Side-chain changes in a nanobody designed against an acyl-CoA thioester hydrolase

The target was an acyl-CoA thioester hydrolase from Actinomycetes: MATDARVADGGPGPALHSTTFRLSYADTDPAGILYYGAWFPWMERMQSEWFWLNDLRQDELKERHGFWTVTAHTACDYLEAVGLFDEIRIELRLGAVGRRSFEMLHRMVRTADDKVVARARIRIVAVSPGIDSVEIPALLRRHLDAWAQGARLTPTNSDQPTEATA

The starting binder was this nanobody, numbered sequentially along its chain: QVQLVESGGGLVQPGGSLRLSCAASGFNFRNSFMNWVRQPPGKGLEWVSDIIDEGDPPIYVDSVEGRFTIIRDNDKKMVYLQMTSLKTEDTAVYYCAKGEIRGNFLVPTHEGQGTQVTVSS

This is the structural model for those sequences.
């Protein structure tokens, strides 16, 4: 029953960030079964880490760059039951990139049998002062382009665009 | 002033189709996040669909995916909802809504009176 993992795993680039953790009492109901909301704090940590590693601290975006991001949509498919003390690897991939938004795709894998137990899609929108959505600013787009090609702009790379132009 | 004027509702049998329209004015439509939300009888508002821009794929609530299509026309400042395979549970007042930032989220805010859709045999 494997899904079409390439489409489910998101866009063209590889996972740039993954983490492994063990489910605990914070993640489960009294019967030891994962509660519906348990993946979301882990997904938020993955998202925040991507922004951090790209020198795009979410708490500084508005002041430093005149834009920030907000969440427009979240969806999570629960594919297999998981429980207390299961070890889970969360993989973060870039999904569709639109004019004003992009998707972060999460894939949750139980390490004991390598089964995908959940996957999620988060739609993120660029915004600026005045409440309206904006086109993804050039700075953010350069980081998304790098991610799509399996890379990250590091602090020593932050002054260079992902692709050279004439 | 922000104005959102919904139309196109009506009475239809299960399995039928309707196309809702929303005429927008008084704001920068091209830069706005547009939505359809609905309020079933005696219930609160439920989000139905959104469309951020022509270059961004639309999103739908699971219960209408495959049956409803949201469309925006930036030149005419119009949003449409093409509804097919209608079910009795789709009965509601449908509102066009503009996205507003609330904390870390874009939240639909409706301004018009909506348009009634009634699906009954």

Every structure and outcome described here was a computer prediction, not a laboratory measurement.

The first round tested I101V, in the binder's third complementarity-determining region (CDR3), and predicted binding showed neither gain nor loss. I101 had rested against target V127, whereas valine, one carbon smaller, only grazed target V70, V127, I131 and D132. The snugger fit of isoleucine apparently contributed little, or was offset by small adjustments elsewhere. The starting design remained the template, the best design so far and the one in which the next mutation was made.

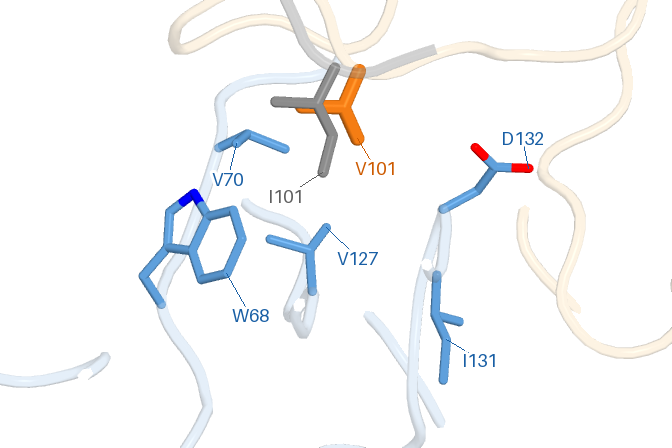
I101V near target W68, V70, V127, I131 and D132, with the old side chain in gray, the new one in orange and target residues in blue. Only one of the repeated predictions is pictured each time, with dashes for its possible hydrogen bonds; only those that persist from model to model count as bonds in the text.

Swapping in D56E, in CDR2, left an equally good predicted binder. D56 had lain against target G98 and made hydrogen bonds to target S101 and to the backbone of R100 and S101. The longer glutamate kept the G98 contact and bonded to the backbone of target R99 and R100 instead. Backbone NH groups are good partners for a carboxylate, which may explain why either acid served. The template kept D56.

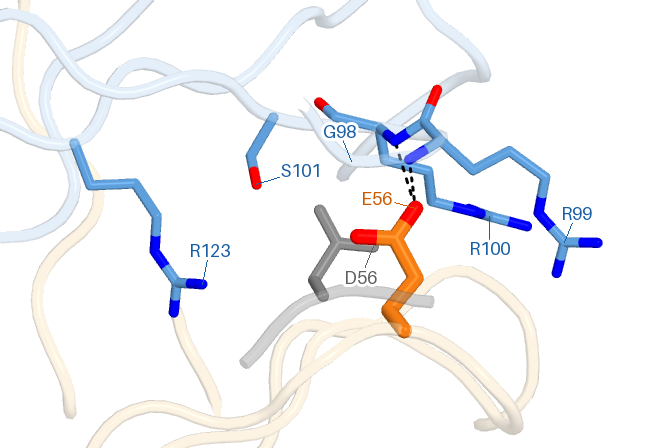
D56E beside target G98, R99, R100, S101 and R123.

With I101Y engineered into CDR3, the nanobody was predicted to be a looser partner for the target. The variant could not be placed reliably, so what became of the contact with target V127 was unknown. Since valine had been tolerated, one possibility was that a broad, rigid ring did not fit this site. The mutation was discarded.

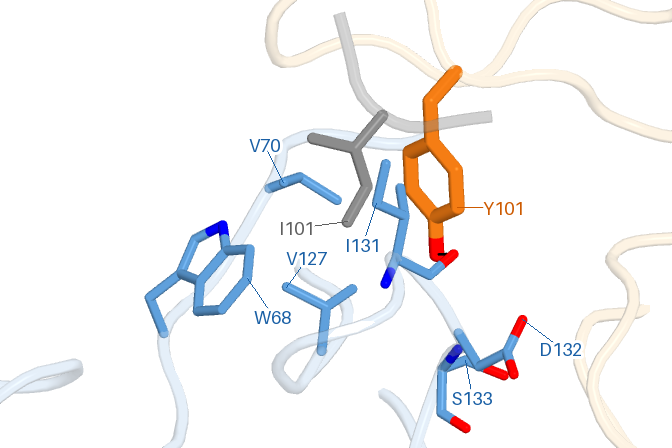
I101Y with target W68, V70, V127, I131, D132 and S133.

The next round combined N31D in CDR1, D50Q at the start of CDR2 and T109A in CDR3, and the computed affinity was higher than the template's. N31 had made a hydrogen bond to target R100. Aspartate, almost the same shape but negatively charged, turned this into a salt bridge, kept the backbone hydrogen bonds to target S133 and added a contact with target I131. Binder position 50 only brushed target A72 before and after, and position 109 had no lasting contact in either form. The salt bridge was the most plausible source of the gain, although no mutation was tested alone. All three entered the template.

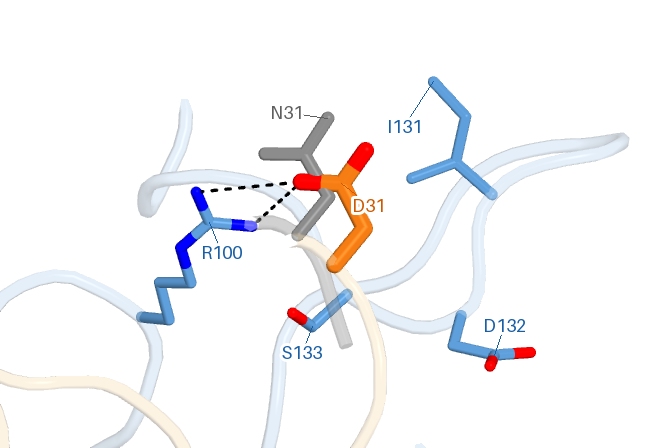
N31D beside target R100, I131, D132 and S133.

Predicted binding placed a variant carrying S32G and F33H in CDR1, with L106D in CDR3, below the template. Glycine lost the hydrogen bond from S32 to target D132. F33 had touched target V125, D132 and S133, but histidine engaged only S133. L106 had leaned on target A72 and paired its backbone with that of target T71, whereas aspartate made no stable contact. The binder also shifted, and its D31 lost the salt bridge to target R100. Putting polar groups against nonpolar strand residues was a likely cause, but the blame could not be divided. None of the three was kept.

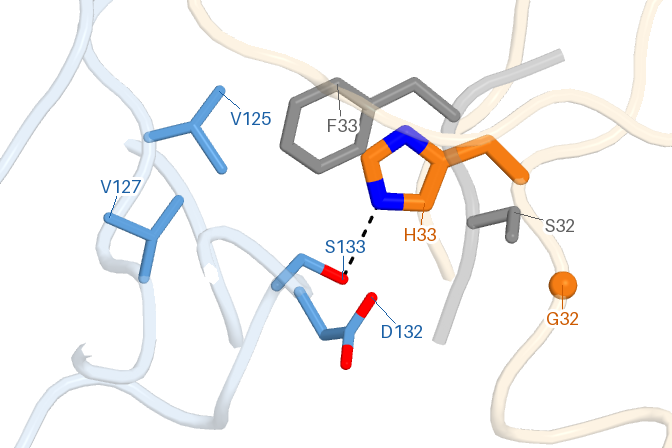
F33H and S32G near target V125, V127, D132 and S133.

The D56Y variant, altered in CDR2, was dropped because it was predicted to bind far worse. In the template, D56 nestled against target G98, R99 and R100, bonding to the backbone from R99 to S101 and to the S101 side chain. The variant gave no dependable structure of the complex. Given that glutamate had worked, the site probably favored a carboxylate and could not accommodate a bulky neutral ring.

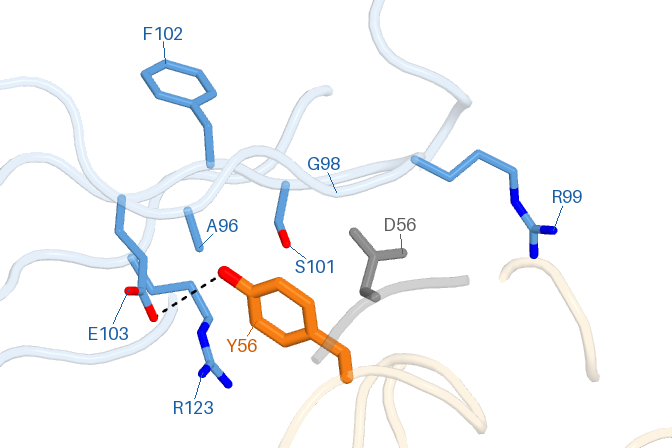
D56Y among target A96, G98, R99, S101, F102, E103 and R123.

Introducing F105I into CDR3 left the modelled binding about as strong as before. The phenyl ring had rested on target T71, while isoleucine made only glancing contact with target V70 and T71. The ring therefore seemed to add little at this position. The template retained F105.

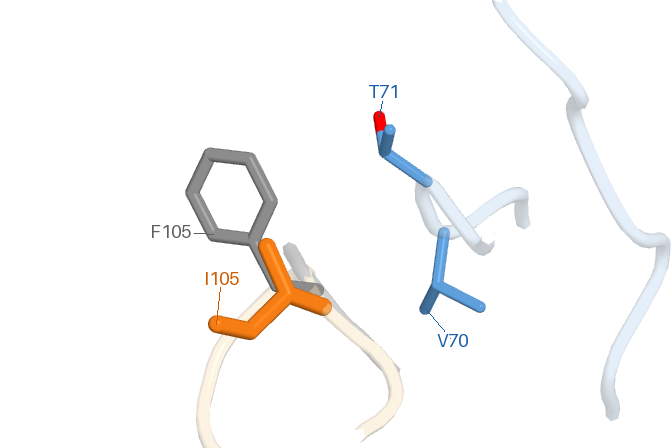
F105I next to target V70 and T71.

When F33R in CDR1 was built in with D53Q and D56Q in CDR2, the prediction was of a far looser partner. No trustworthy arrangement of the complex emerged, so only the old contacts offered clues. D53 had formed salt bridges with target R99 and R100, D56 had held the backbone of that same loop, and F33 had contacted target V125, D132 and S133. Removing two negative charges and adding a positive one probably suited this arginine-bearing surface poorly, though the separate effects were unknown. The template was unchanged.

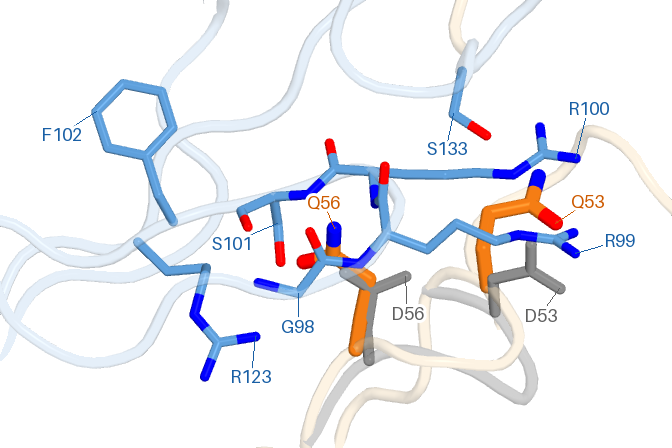
D56Q and D53Q, with the variant overlaid on the earlier design's pose, near target G98, R99, R100, S101 and R123.

With P58G in CDR2, the computed affinity appeared about the same as the template's. Proline had just reached target R123, and glycine made no persistent contact. The neighboring binder residue P57 lost its backbone hydrogen bond to R123, while binder I52 gained a contact with target R100. These changes were presumably minor or offset each other, and P58 stayed.

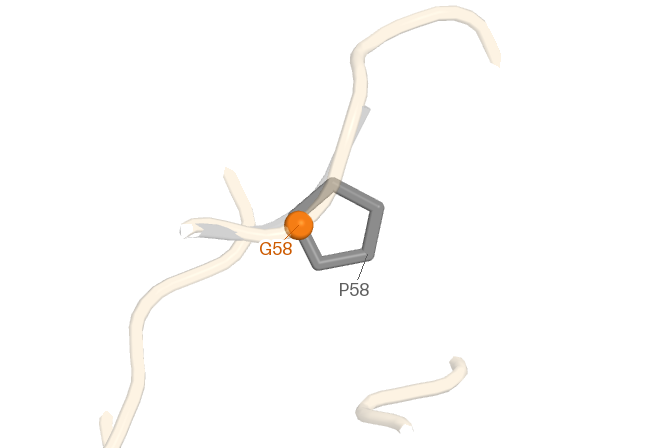
P58G, with no target residue near enough to be drawn.

In predicted binding, the CDR3 mutation I101K stood level with the template. Lysine preserved the contact with target V127 and added hydrogen bonds to the backbone of target S128 and I131. Its flexible hydrocarbon stem could evidently stand in for isoleucine, while the new bonds may only have repaid the cost of drawing a charged group away from water. The template kept I101.

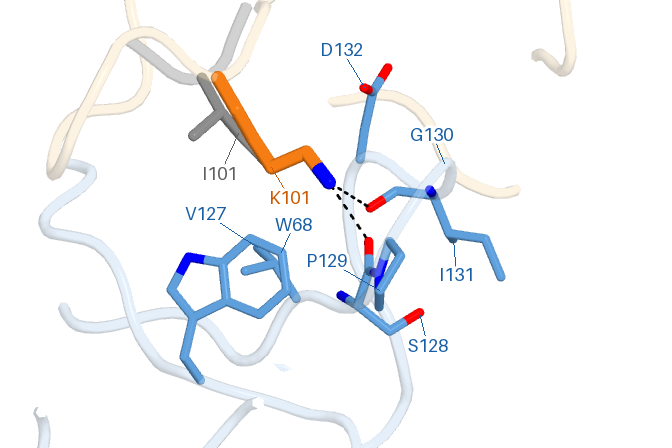
I101K beside target W68 and the stretch from V127 to D132.

The variant combining I59T, at the end of CDR2, with G99D and I101V in CDR3 was predicted to bind worse and was set aside. I59 had spanned target H73 and R123, but the smaller threonine reached only H73. Binder G99 had lain just within reach of target D132, and aspartate there found no steady partner. V101 touched target W68, V70 and I131 in place of V127 and D132. Because I101V alone had been neutral in the starting design, suspicion fell on the lost packing at position 59 or on an added acid near target D132.

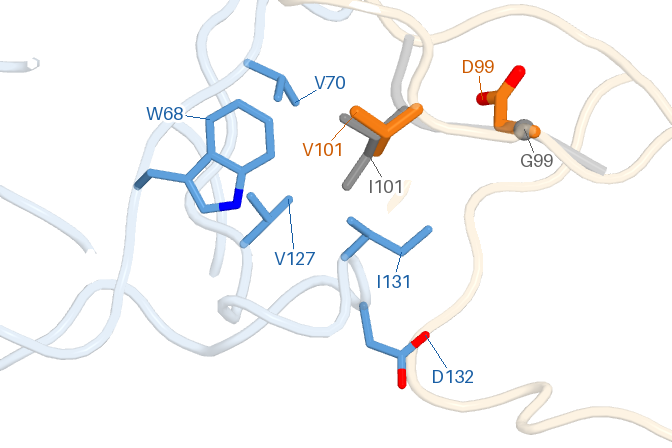
I101V and G99D near target W68, V70, V127, I131 and D132.

Swapping N104R into CDR3 made the nanobody a stronger predicted binder. N104 had made a backbone-to-backbone hydrogen bond with T71, on a target strand. Arginine kept this bond, and its long, positively charged side chain reached target E44 to form a salt bridge. The gain probably came from adding a side-chain interaction without disturbing the backbone pairing. This variant became the template.

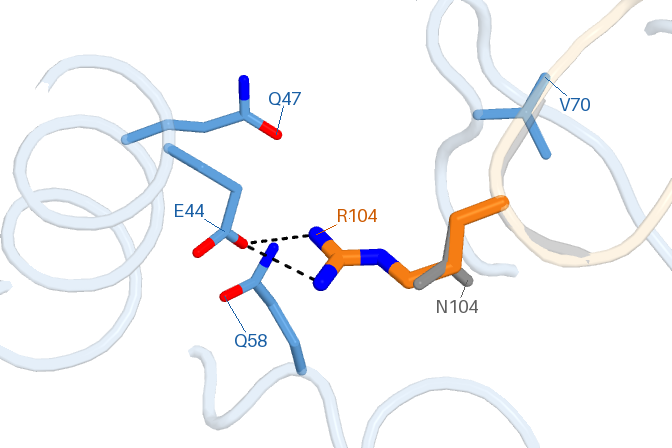
N104R with target E44, Q47, Q58 and V70.

With S32K, P57D and G99L engineered in, one in each CDR, the binder was expected to be a looser partner. K32 replaced serine's hydrogen bond to target D132 with a salt bridge, D57 kept the backbone bond to target R123, and L99 skimmed target A72 where glycine had skimmed D132. However, binder D31 now sat close to the like-charged target D132 and lost its contact with I131, while binder I52 lost target V125. These disturbances may have outweighed the new salt bridge, though they could not be traced to one mutation. All three were rejected.

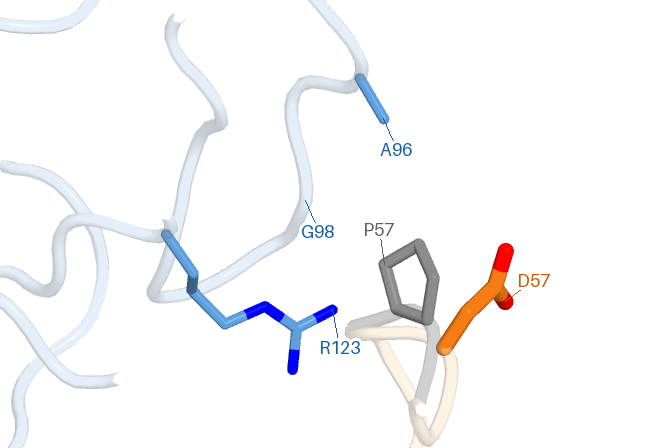
P57D near target A96, G98 and R123.

For Q50H in CDR2, the modelled affinity seemed much the same as the template's. Histidine settled against target A72, which glutamine had scarcely reached. Meanwhile, binder F33 exchanged its contacts with target V125 and D132 for one with A72, and binder S32 lost its hydrogen bond to D132. Contacts appeared to be redistributed with no net benefit, and Q50 was retained.

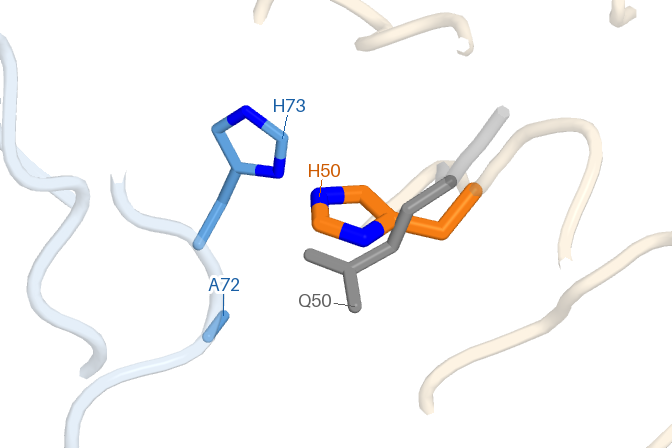
Q50H beside target A72 and H73.

Predicted binding placed F33L, in CDR1, far above the template. Phenylalanine had contacted target V125, D132 and S133, whereas leucine touched only the nonpolar V125. Nearby, binder Q50 gained hydrogen bonds to target R123 and the backbone of A72, and binder I52 moved from target V125 to R100. Binder S32 and I101 both lost contact with target D132. A smaller side chain that was still hydrophobic may have let its neighbors seat better, although the contacts did not fully explain so large a gain. The mutation was kept.

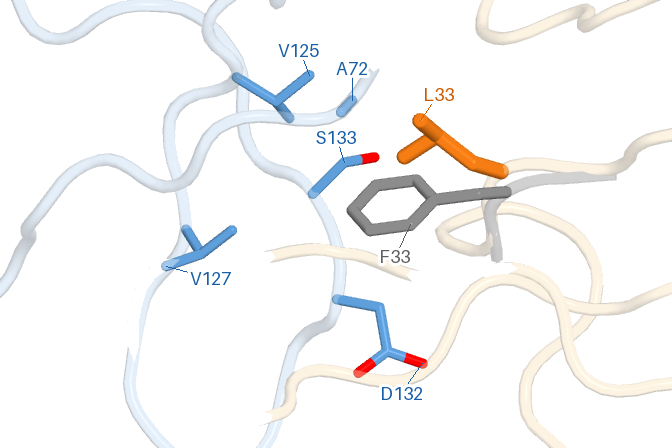
F33L among target A72, V125, V127, D132 and S133.

The best design overall thus carried N31D, F33L, D50Q, N104R and T109A, and was predicted to bind far better than the starting nanobody. Its sequence was: QVQLVESGGGLVQPGGSLRLSCAASGFNFRDSLMNWVRQPPGKGLEWVSQIIDEGDPPIYVDSVEGRFTIIRDNDKKMVYLQMTSLKTEDTAVYYCAKGEIRGRFLVPAHEGQGTQVTVSS

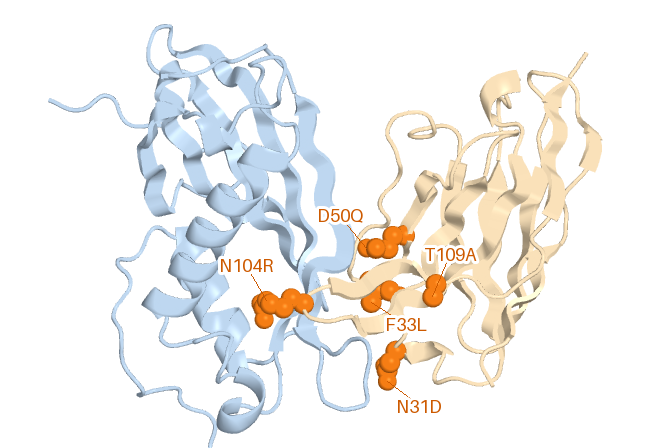
The whole final complex, with the target in pale blue, the binder in pale orange and side chains that differ from the start as orange spheres.

Taken together, the predictions favored a binder that met the target's R99 and R100 loop with acids. Binder D31 and D53 formed salt bridges to it, and position 56 engaged its backbone with either aspartate or glutamate. Against the target's strands, the favored side chains were mostly hydrophobic: binder L33 on target V125, W47 and I59 on target H73, and L106 on target V70 and A72. Leucine was much preferred to phenylalanine at position 33. Binder Q50 and K98 supplied polar links to target R123 and D132, respectively, and the backbones of binder residues 104 and 106 paired with target T71. Arginine was preferred to asparagine at 104, though in the final complex it lay against target Q58 without the E44 salt bridge, so its reach may have mattered as much as its charge.

The predictions left some freedom at binder positions 50, 58 and 105, and at 101, where isoleucine, valine and lysine all served. They argued against tyrosine at 101 and, more strongly, at 56. On the less direct evidence of combined mutations, they also disfavored neutralizing the acids at 53 and 56, putting polar or charged groups at 33, 59 and 106, and replacing the binder's glycine at 99.